The target, a NusG-like N-terminal domain-containing protein: MEWFAVYTRPRQERVAREHLQRQGFDCFLPLAENPYQKLRRQKLRAEPLFPRYLFLQAEPGRQNLAVVRSTRGAVDLVRTGCSLLQVDAGVIQALRSRQDDATGLIRLAPDPVRVGDRVQVFTGPLAGLEGVLAERCGETRAMLMLGLLGRSTLVEVDALALKRAV

The starting design, a 69-residue minibinder: MSSSSISARIRRIASRLSSRYLPLFEYAVRGALEDDDDDDDDYSEEERELRALYLAEFLLELTEEEENQ

Co-folded model of the target and the binder:
């Protein structure tokens, strides 16, 4: 049994999974809630971790993989050169190990930023600002220390809009 | 937000990924950025870029966990 990637039509990953499963293939569609949806929406949605892709486990010598091209929602198996792209089973295990036991969803959480880290604001009206994280006020608010006009200035930002500057 | 800044971060992440995650990065992360003919999704271009960045950082986190075993 080997793992492969299936390229799907836009927003038809669940449809493709359902129909491929009915044809006897084991499928894995990793789903996640993106933290930025909390900033923009009242209701979070479970969405494919890899948009337009899902994983399919099959035995190529025993199962007809050509049916993927004629399966609703699916376009084809992903290739590298002339060969099908095989997905390392360790990748599948790593993804499954990141699923929350209660929801089955994978959490897209960056490494936590710490007070003293250089950080960047990556969304919202303050996007593009870089500074040092001076204080974290719960889960949603943070104070960012900037050097503006030769002065240290504190600016309140959304903690979810911060990333460690690389 | 500058899209070149996000793209630069994604590119730096790609150089740090374990080889087992590079195919996922190449097909899925770049595909998340490329939605030029169909705007039926709920995401703006900036939101798609940020989602791609989060996915790239997630793959880097998996790589770093393997290095720290």
């Amino acid at each position: 049994m080997e793992w492969f990637a299936v390229y799907t039509r836009p927003r038809q990953e669940r449809v493709a999974r359902e129909h491929l499963q009915r044809q006897g293939f084991d499928c894995f569609l990793p789903l996640a809630e993106n933290p930025y949806q909390k900033l923009r929406r009242q209701k979070l949605r479970a969405e494919p971790l890899f948009p337009r892709y899902l994983f399919l486990q099959a035995e190529p010598g025993r199962q007809n993989l050509a049916v993927v091209r004629s399966t609703r929602g699916a376009v084809d198996l992903v290739r590298t050169g002339c060969s099908l792209l095989q997905v390392d089973a360790g990748v599948i295990q790593a993804l499954r190990s990141r699923q929350d036991d209660a929801t089955g969803l994978i959490r897209l959480a960056p490494d936590p930023v710490r007070v003293g880290d250089r950080v960047q604001v990556f969304t919202g009206p303050l996007a593009g600002l870089e500074g040092v994280l001076a204080e974290r006020c719960g889960e949603t608010r943070a104070m960012l220390m900037l050097g503006l006009l030769g002065r240290s200035t504190l600016v309140e930002v959304d903690a979810l809009a911060l990333k460690r500057a690389v | 937000m500058s899209s070149s800044s996000i793209s630069a971060r994604i590119r730096r992440i790609a150089s740090r990924l374990s080889s087992r995650y590079l195919p996922l990065f190449e097909y899925a992360v770049r595909g998340a950025l490329e939605d030029d003919d169909d705007d039926d999704d709920d995401y703006s271009e900036e939101e798609r870029e940020l989602r791609a960045l989060y996915l790239a950082e997630f793959l880097l986190e998996l790589t770093e966990e393997e290095e720290n075993q």

The site on the target includes a hydrophobic surface around L49, F50, Y53 and F55, a helix bearing V91, A94 and R98, and charged residues such as R40, D88 and K163. All structures here are models, and every verdict on binding is a prediction from a computed interface score. Each step mutates the incumbent, the best design so far.

## Step 1: F58Y+L62Y

In the binder's third helix, F58 contacts target L49, L95, R98, I106 and L108, while L62 meets target A94 and R98. What happens when both become tyrosine?

The variant is far inferior by the score and is dropped. It has no reliable modeled pose; a buried hydroxyl at 58 or extra bulk at 62 could be responsible.

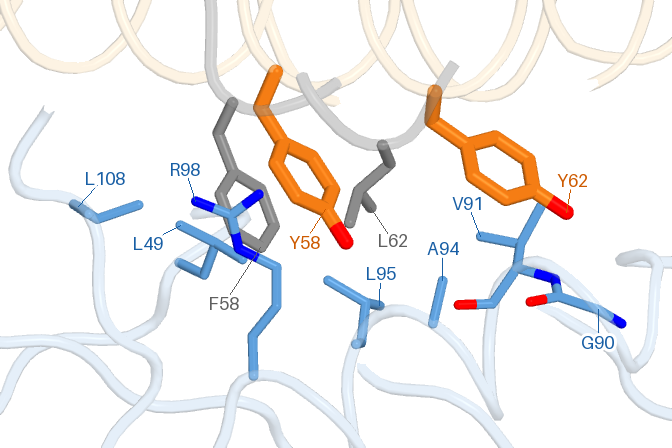
F58Y+L62Y, with old side chains gray, new ones orange, and target residues including L49, L95 and R98 blue. Throughout, dashed lines are the polar contacts of just the one model drawn; the text counts only contacts that most of the models share.

## Step 2: Y21K+E65D

Binder Y21, in the second helix, rests on target V91, and E65, in the third, forms a salt bridge with target R98. How do lysine and aspartate compare?

The predicted effect is strongly negative, so the incumbent stays. The complex cannot be modeled confidently, but lysine may cover valine poorly, and the shorter acid may miss its partner.

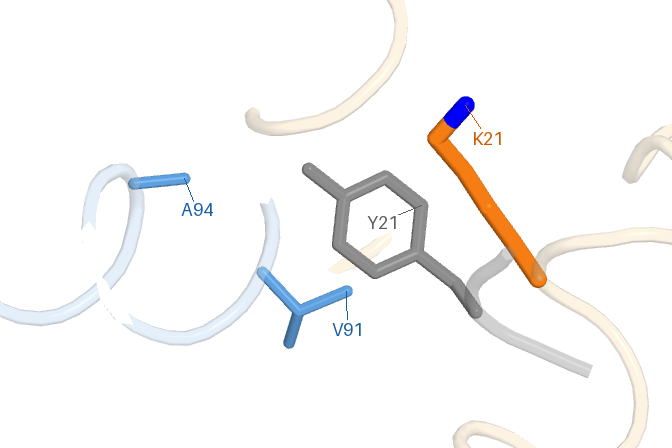
Y21K laid onto the earlier pose, beside target V91 and A94.

## Step 3: R20E+L24R

Binder loop residue R20 pairs with target D88 and touches V91. Nearby, binder L24 lies against target F50 and F55. What follows from changing the charge at both positions?

A design far inferior by the score, with no dependable pose, and it is discarded. Plausibly, glutamate repels target D88 while arginine pushes a charge into an aromatic patch.

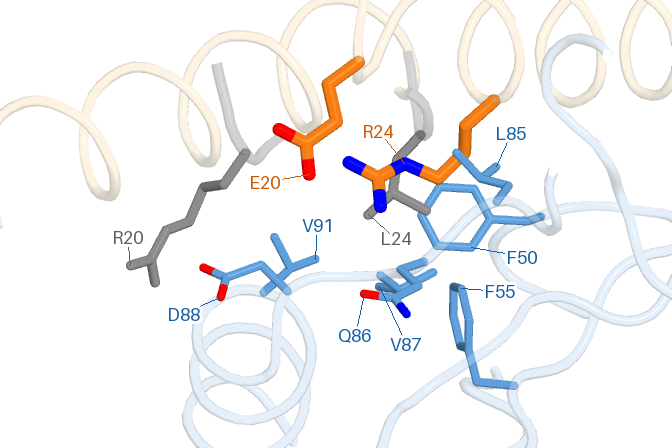
R20E+L24R near target F50, F55, D88 and V91.

## Step 4: Y21F+E47Y

Binder Y21 touches target V91, and binder E47, in the third helix, pairs with target R40. Does it matter if the first loses its hydroxyl and the second its charge?

The predicted effect is about neutral, and the incumbent is retained. F21 still touches target V91, while Y47 meets target Q37 and hydrogen-bonds to the target's own E47. The new contacts may offset the lost salt bridge.

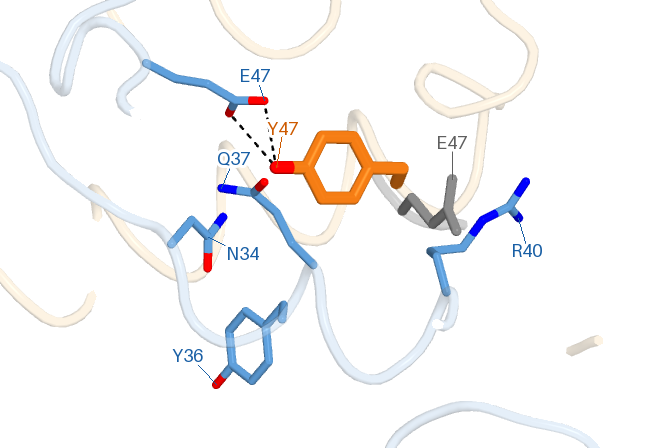
Binder E47Y among target Q37, R40 and E47.

## Step 5: F58Y+L62V

Binder F58 sits among hydrophobic target side chains, and L62 reaches target A94 and R98. How does tyrosine at 58 fare with valine at 62?

By the score, the pair is far inferior and is set aside. The pose shifts: Y58 keeps only target R98 and I106, and V62 only R98. Lost hydrophobic contact is a likely cause, though neither mutation is isolated.

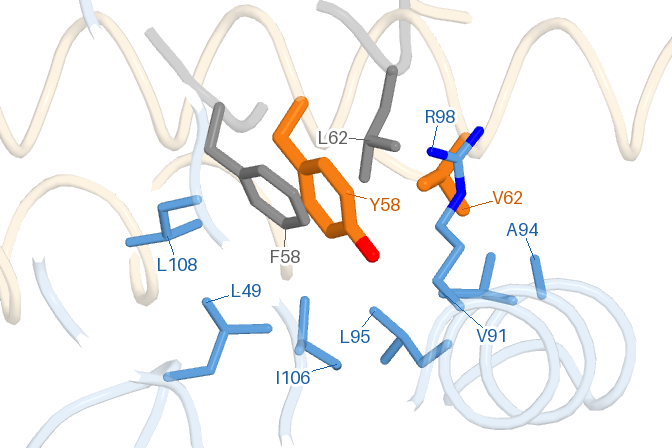
F58Y+L62V near target A94, L95, R98 and I106.

## Step 6: S5Q+L62Q

Binder S5, in the first helix, has no consistent partner, whereas L62 lies on target A94 and R98. What does glutamine do at both?

Its predicted effect is negative, leaving the incumbent in place. Q5 finds no steady contact, and Q62 loses target A94, suggesting that an amide suits this small nonpolar surface less well than leucine.

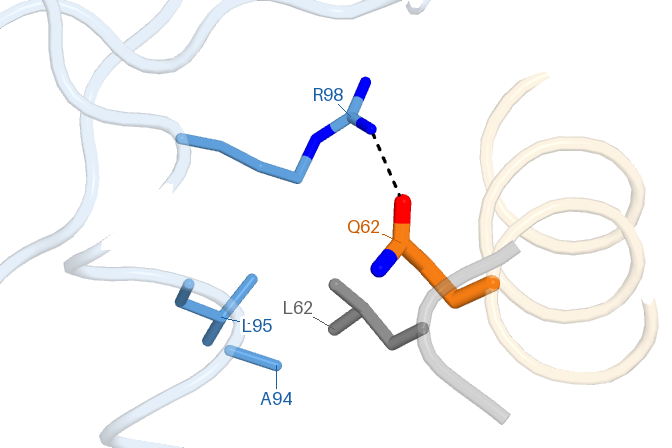
L62Q beside target A94, L95 and R98.

## Step 7: L24M+R51V

Binder L24 contacts target F50 and F55. In the third helix, R51 pairs with target E47 and hydrogen-bonds to the backbone of target P48. What comes of methionine and valine here?

The variant is inferior by the score and is not kept. In a shifted pose, M24 adds target Y53 and V51 meets target P35 and Y36. These contacts may not repay the loss of arginine's polar bonds.

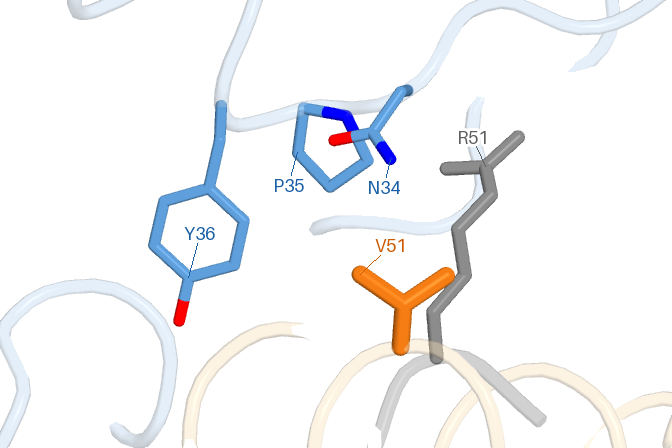
R51V near target N34, P35 and Y36, with the old binder laid onto the new pose.

## Step 8: L24F+L59Y

Binder L24 and L59 approach target F50 from different helices, and L24 also touches target F55. How does this aromatic surface respond to aromatic partners?

The predicted effect is sharply negative, and both leucines stay. No trustworthy pose emerges, so crowding by the larger rings is only a guess.

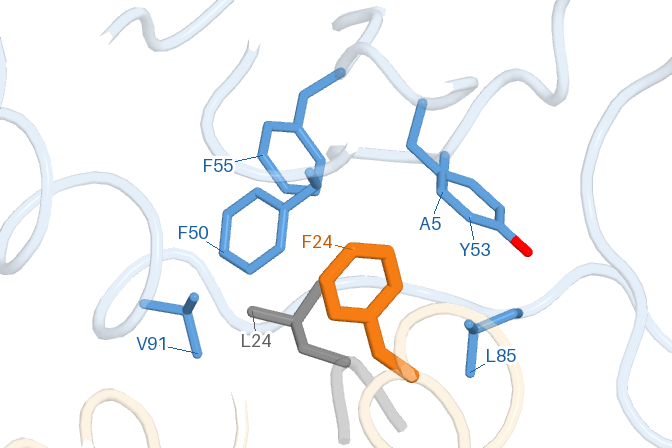
L24F near target F50, Y53 and F55.

## Step 9: E65P

Near the binder's C-terminus, E65 pairs with target R98. What does proline change?

The design becomes inferior by the score, so glutamate remains. P65 has no stable contact, and binder L24 loses target F50. Proline removes the salt bridge and may also disturb the helix.

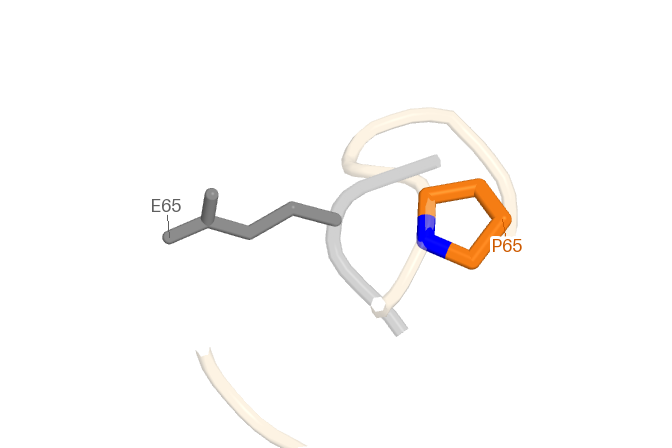
E65P, with the old binder laid onto the new pose and no target residue close enough to draw.

## Step 10: R9S+E57Q

Binder R9, in the first helix, grazes target K163, while E57, in the third, forms a salt bridge with it. What if both become neutral?

The predicted effect is positive, and this becomes the incumbent. S9 hydrogen-bonds to target T123, Q57 only brushes target K163, and binder D35 gains a salt bridge with target R52. Removing arginine from beside a lysine may help, but the mutations' contributions cannot be separated.

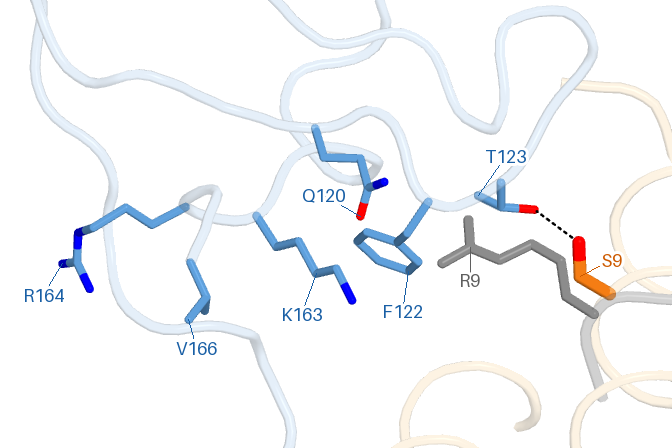
R9S near target F122, T123 and K163.

## Step 11: Y27L

In the second helix, binder Y27 contacts target Y53, V78 and L85, with hydrogen bonds involving target Y53 and R79. How does leucine compare?

It is superior by the score and is carried forward. L27 keeps target Y53 and V78 without those bonds, while binder L24 gains target V87 and binder E34 bonds to target Y7. Perhaps the smaller side chain lets the helix settle more comfortably.

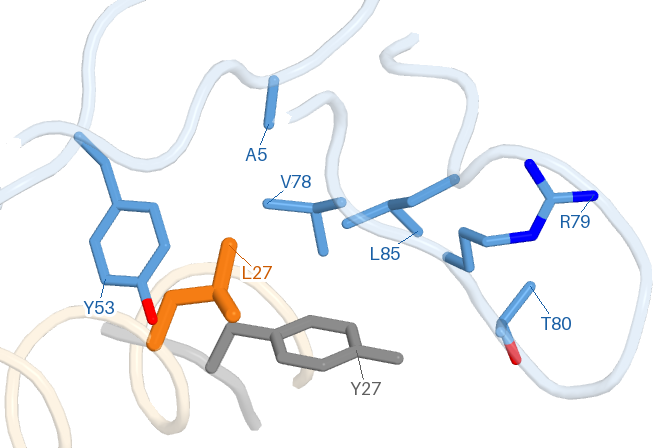
Y27L beside target Y53, V78, R79 and L85.

## Step 12: Y21W+L50E

Binder Y21 covers target V91, and L50, in the third helix, leans on target Y36. What do a larger ring and an acid bring?

A strongly negative predicted effect, so neither is adopted. Yet W21 adds target A94, and E50 bonds to target Y36 and R40. These gains do not explain the result; the cost of desolvating glutamate, or binder R51's lost bond to target P48, might contribute.

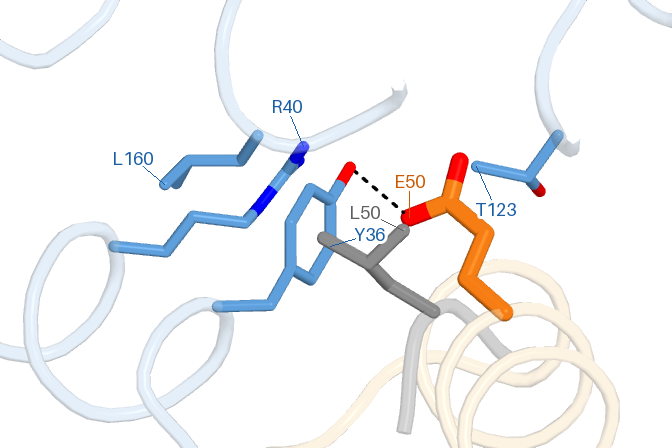
L50E near target Y36 and R40.

## Step 13: Y43K+Y54A

Binder loop residue Y43 hydrogen-bonds to target E47, and Y54, in the third helix, contacts target L108, A109, P110 and F122. What happens without these rings?

The result is superior by the score and takes over as incumbent. K43 touches target R40 despite their like charges, and A54 scarcely reaches target L108 and A109. The pose shifts, bringing binder S5 and I6 to target R164 and K163. That repositioning may matter more than the local contacts.

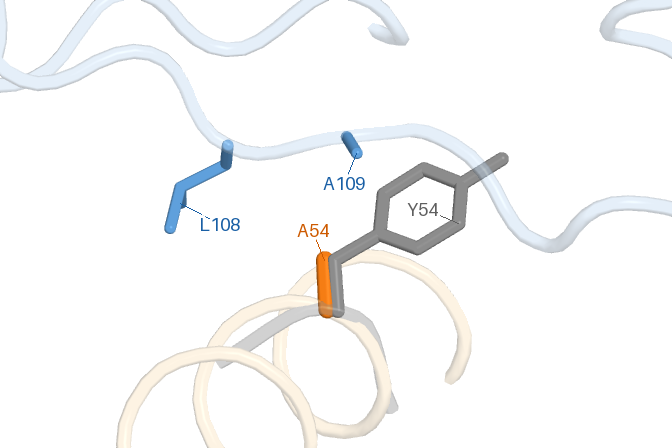
Y54A near target L108 and A109, with the old binder laid onto the new pose.

## Step 14: R51Y+L62E

Binder R51 now pairs with target E47, bonds to the target backbone at P48 and L49, and touches L108. Binder L62 still meets target A94 and R98. Where do tyrosine and glutamate leave the design?

Inferior by the score, so the incumbent holds. Y51 keeps target L49 and L108 but loses the salt bridge. E62 loses target A94 and pairs with R98 as binder E65 lets go, so it may merely displace an existing partner.

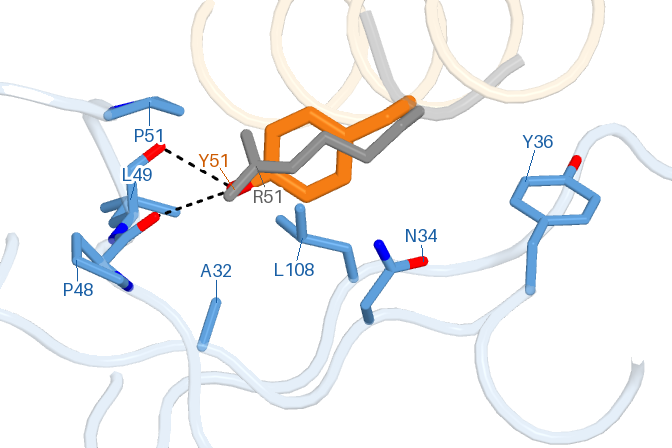
R51Y among target N34, P48, L49 and L108.

## Step 15: R20Y

Binder R20 lies against target D88 and V91, forming a salt bridge with the aspartate. How does tyrosine serve here?

The predicted effect is negative, and arginine stays. Y20 touches the same residues without the salt bridge, which suggests that the charge itself matters.

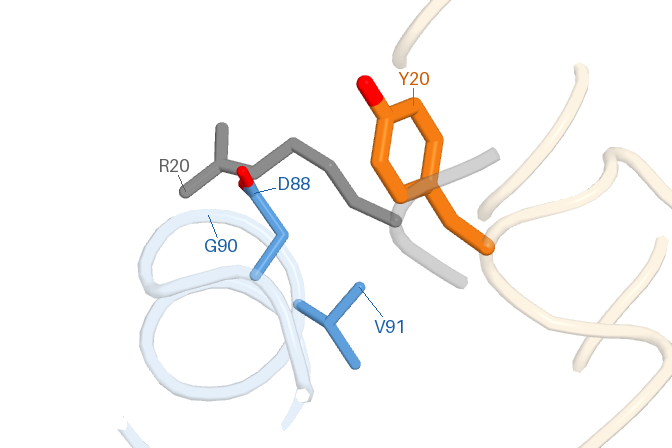
R20Y beside target D88, G90 and V91.

## Step 16: D37N+L62A

In the binder's acidic loop, D37 touches target R11, while L62 contacts target A94 and R98. What results from neutralizing one and shortening the other?

This pair is inferior by the score and is left behind. N37 has no lasting contact, and A62 only skims target R98. Either lost interaction could account for the decline.

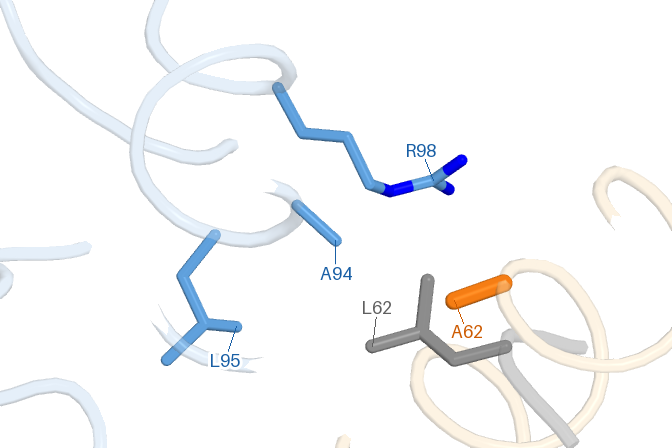
L62A near target A94, L95 and R98.

## What the target wants

The best design carries R9S+Y27L+Y43K+Y54A+E57Q. It is far superior to the start by the score, with a confidently predicted interface: MSSSSISASIRRIASRLSSRYLPLFELAVRGALEDDDDDDDDKSEEERELRALALAQFLLELTEEEENQ

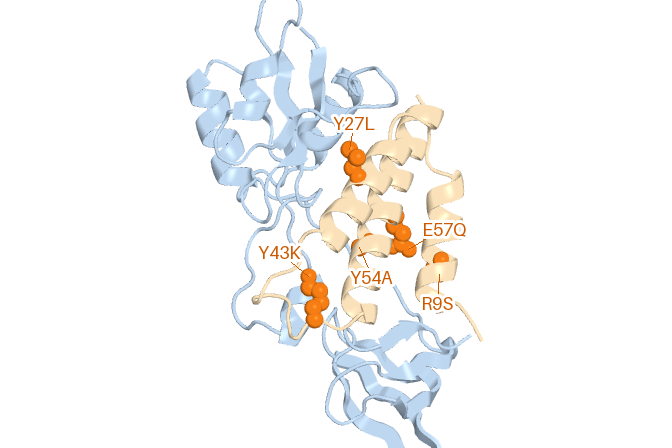
The final complex, with the target pale blue, the binder pale orange, and side chains that differ from the start as orange spheres.

The predictions favor a hydrophobic center: binder leucines 24, 55 and 59 around target F50, L27 against target Y53 and V78, F58 among target L95, I106 and L108, and L62 over target A94. Every variant replacing L24, F58 or L62 is inferior, although each carries a second mutation. Binder position 21 appears to accept tyrosine or phenylalanine over target V91.

Around that center, they favor complementary charges: binder R20 with target D88, binder R51 with target E47, binder E65 with target R98, and an acidic loop facing target R11 and R45.

Smaller side chains are favored at binder position 27 and, within paired mutations, at 9 and 54. The predictions argue against adding bulky rings or polar groups to the hydrophobic center, placing proline at 65, or giving up the arginines at 20 and 51.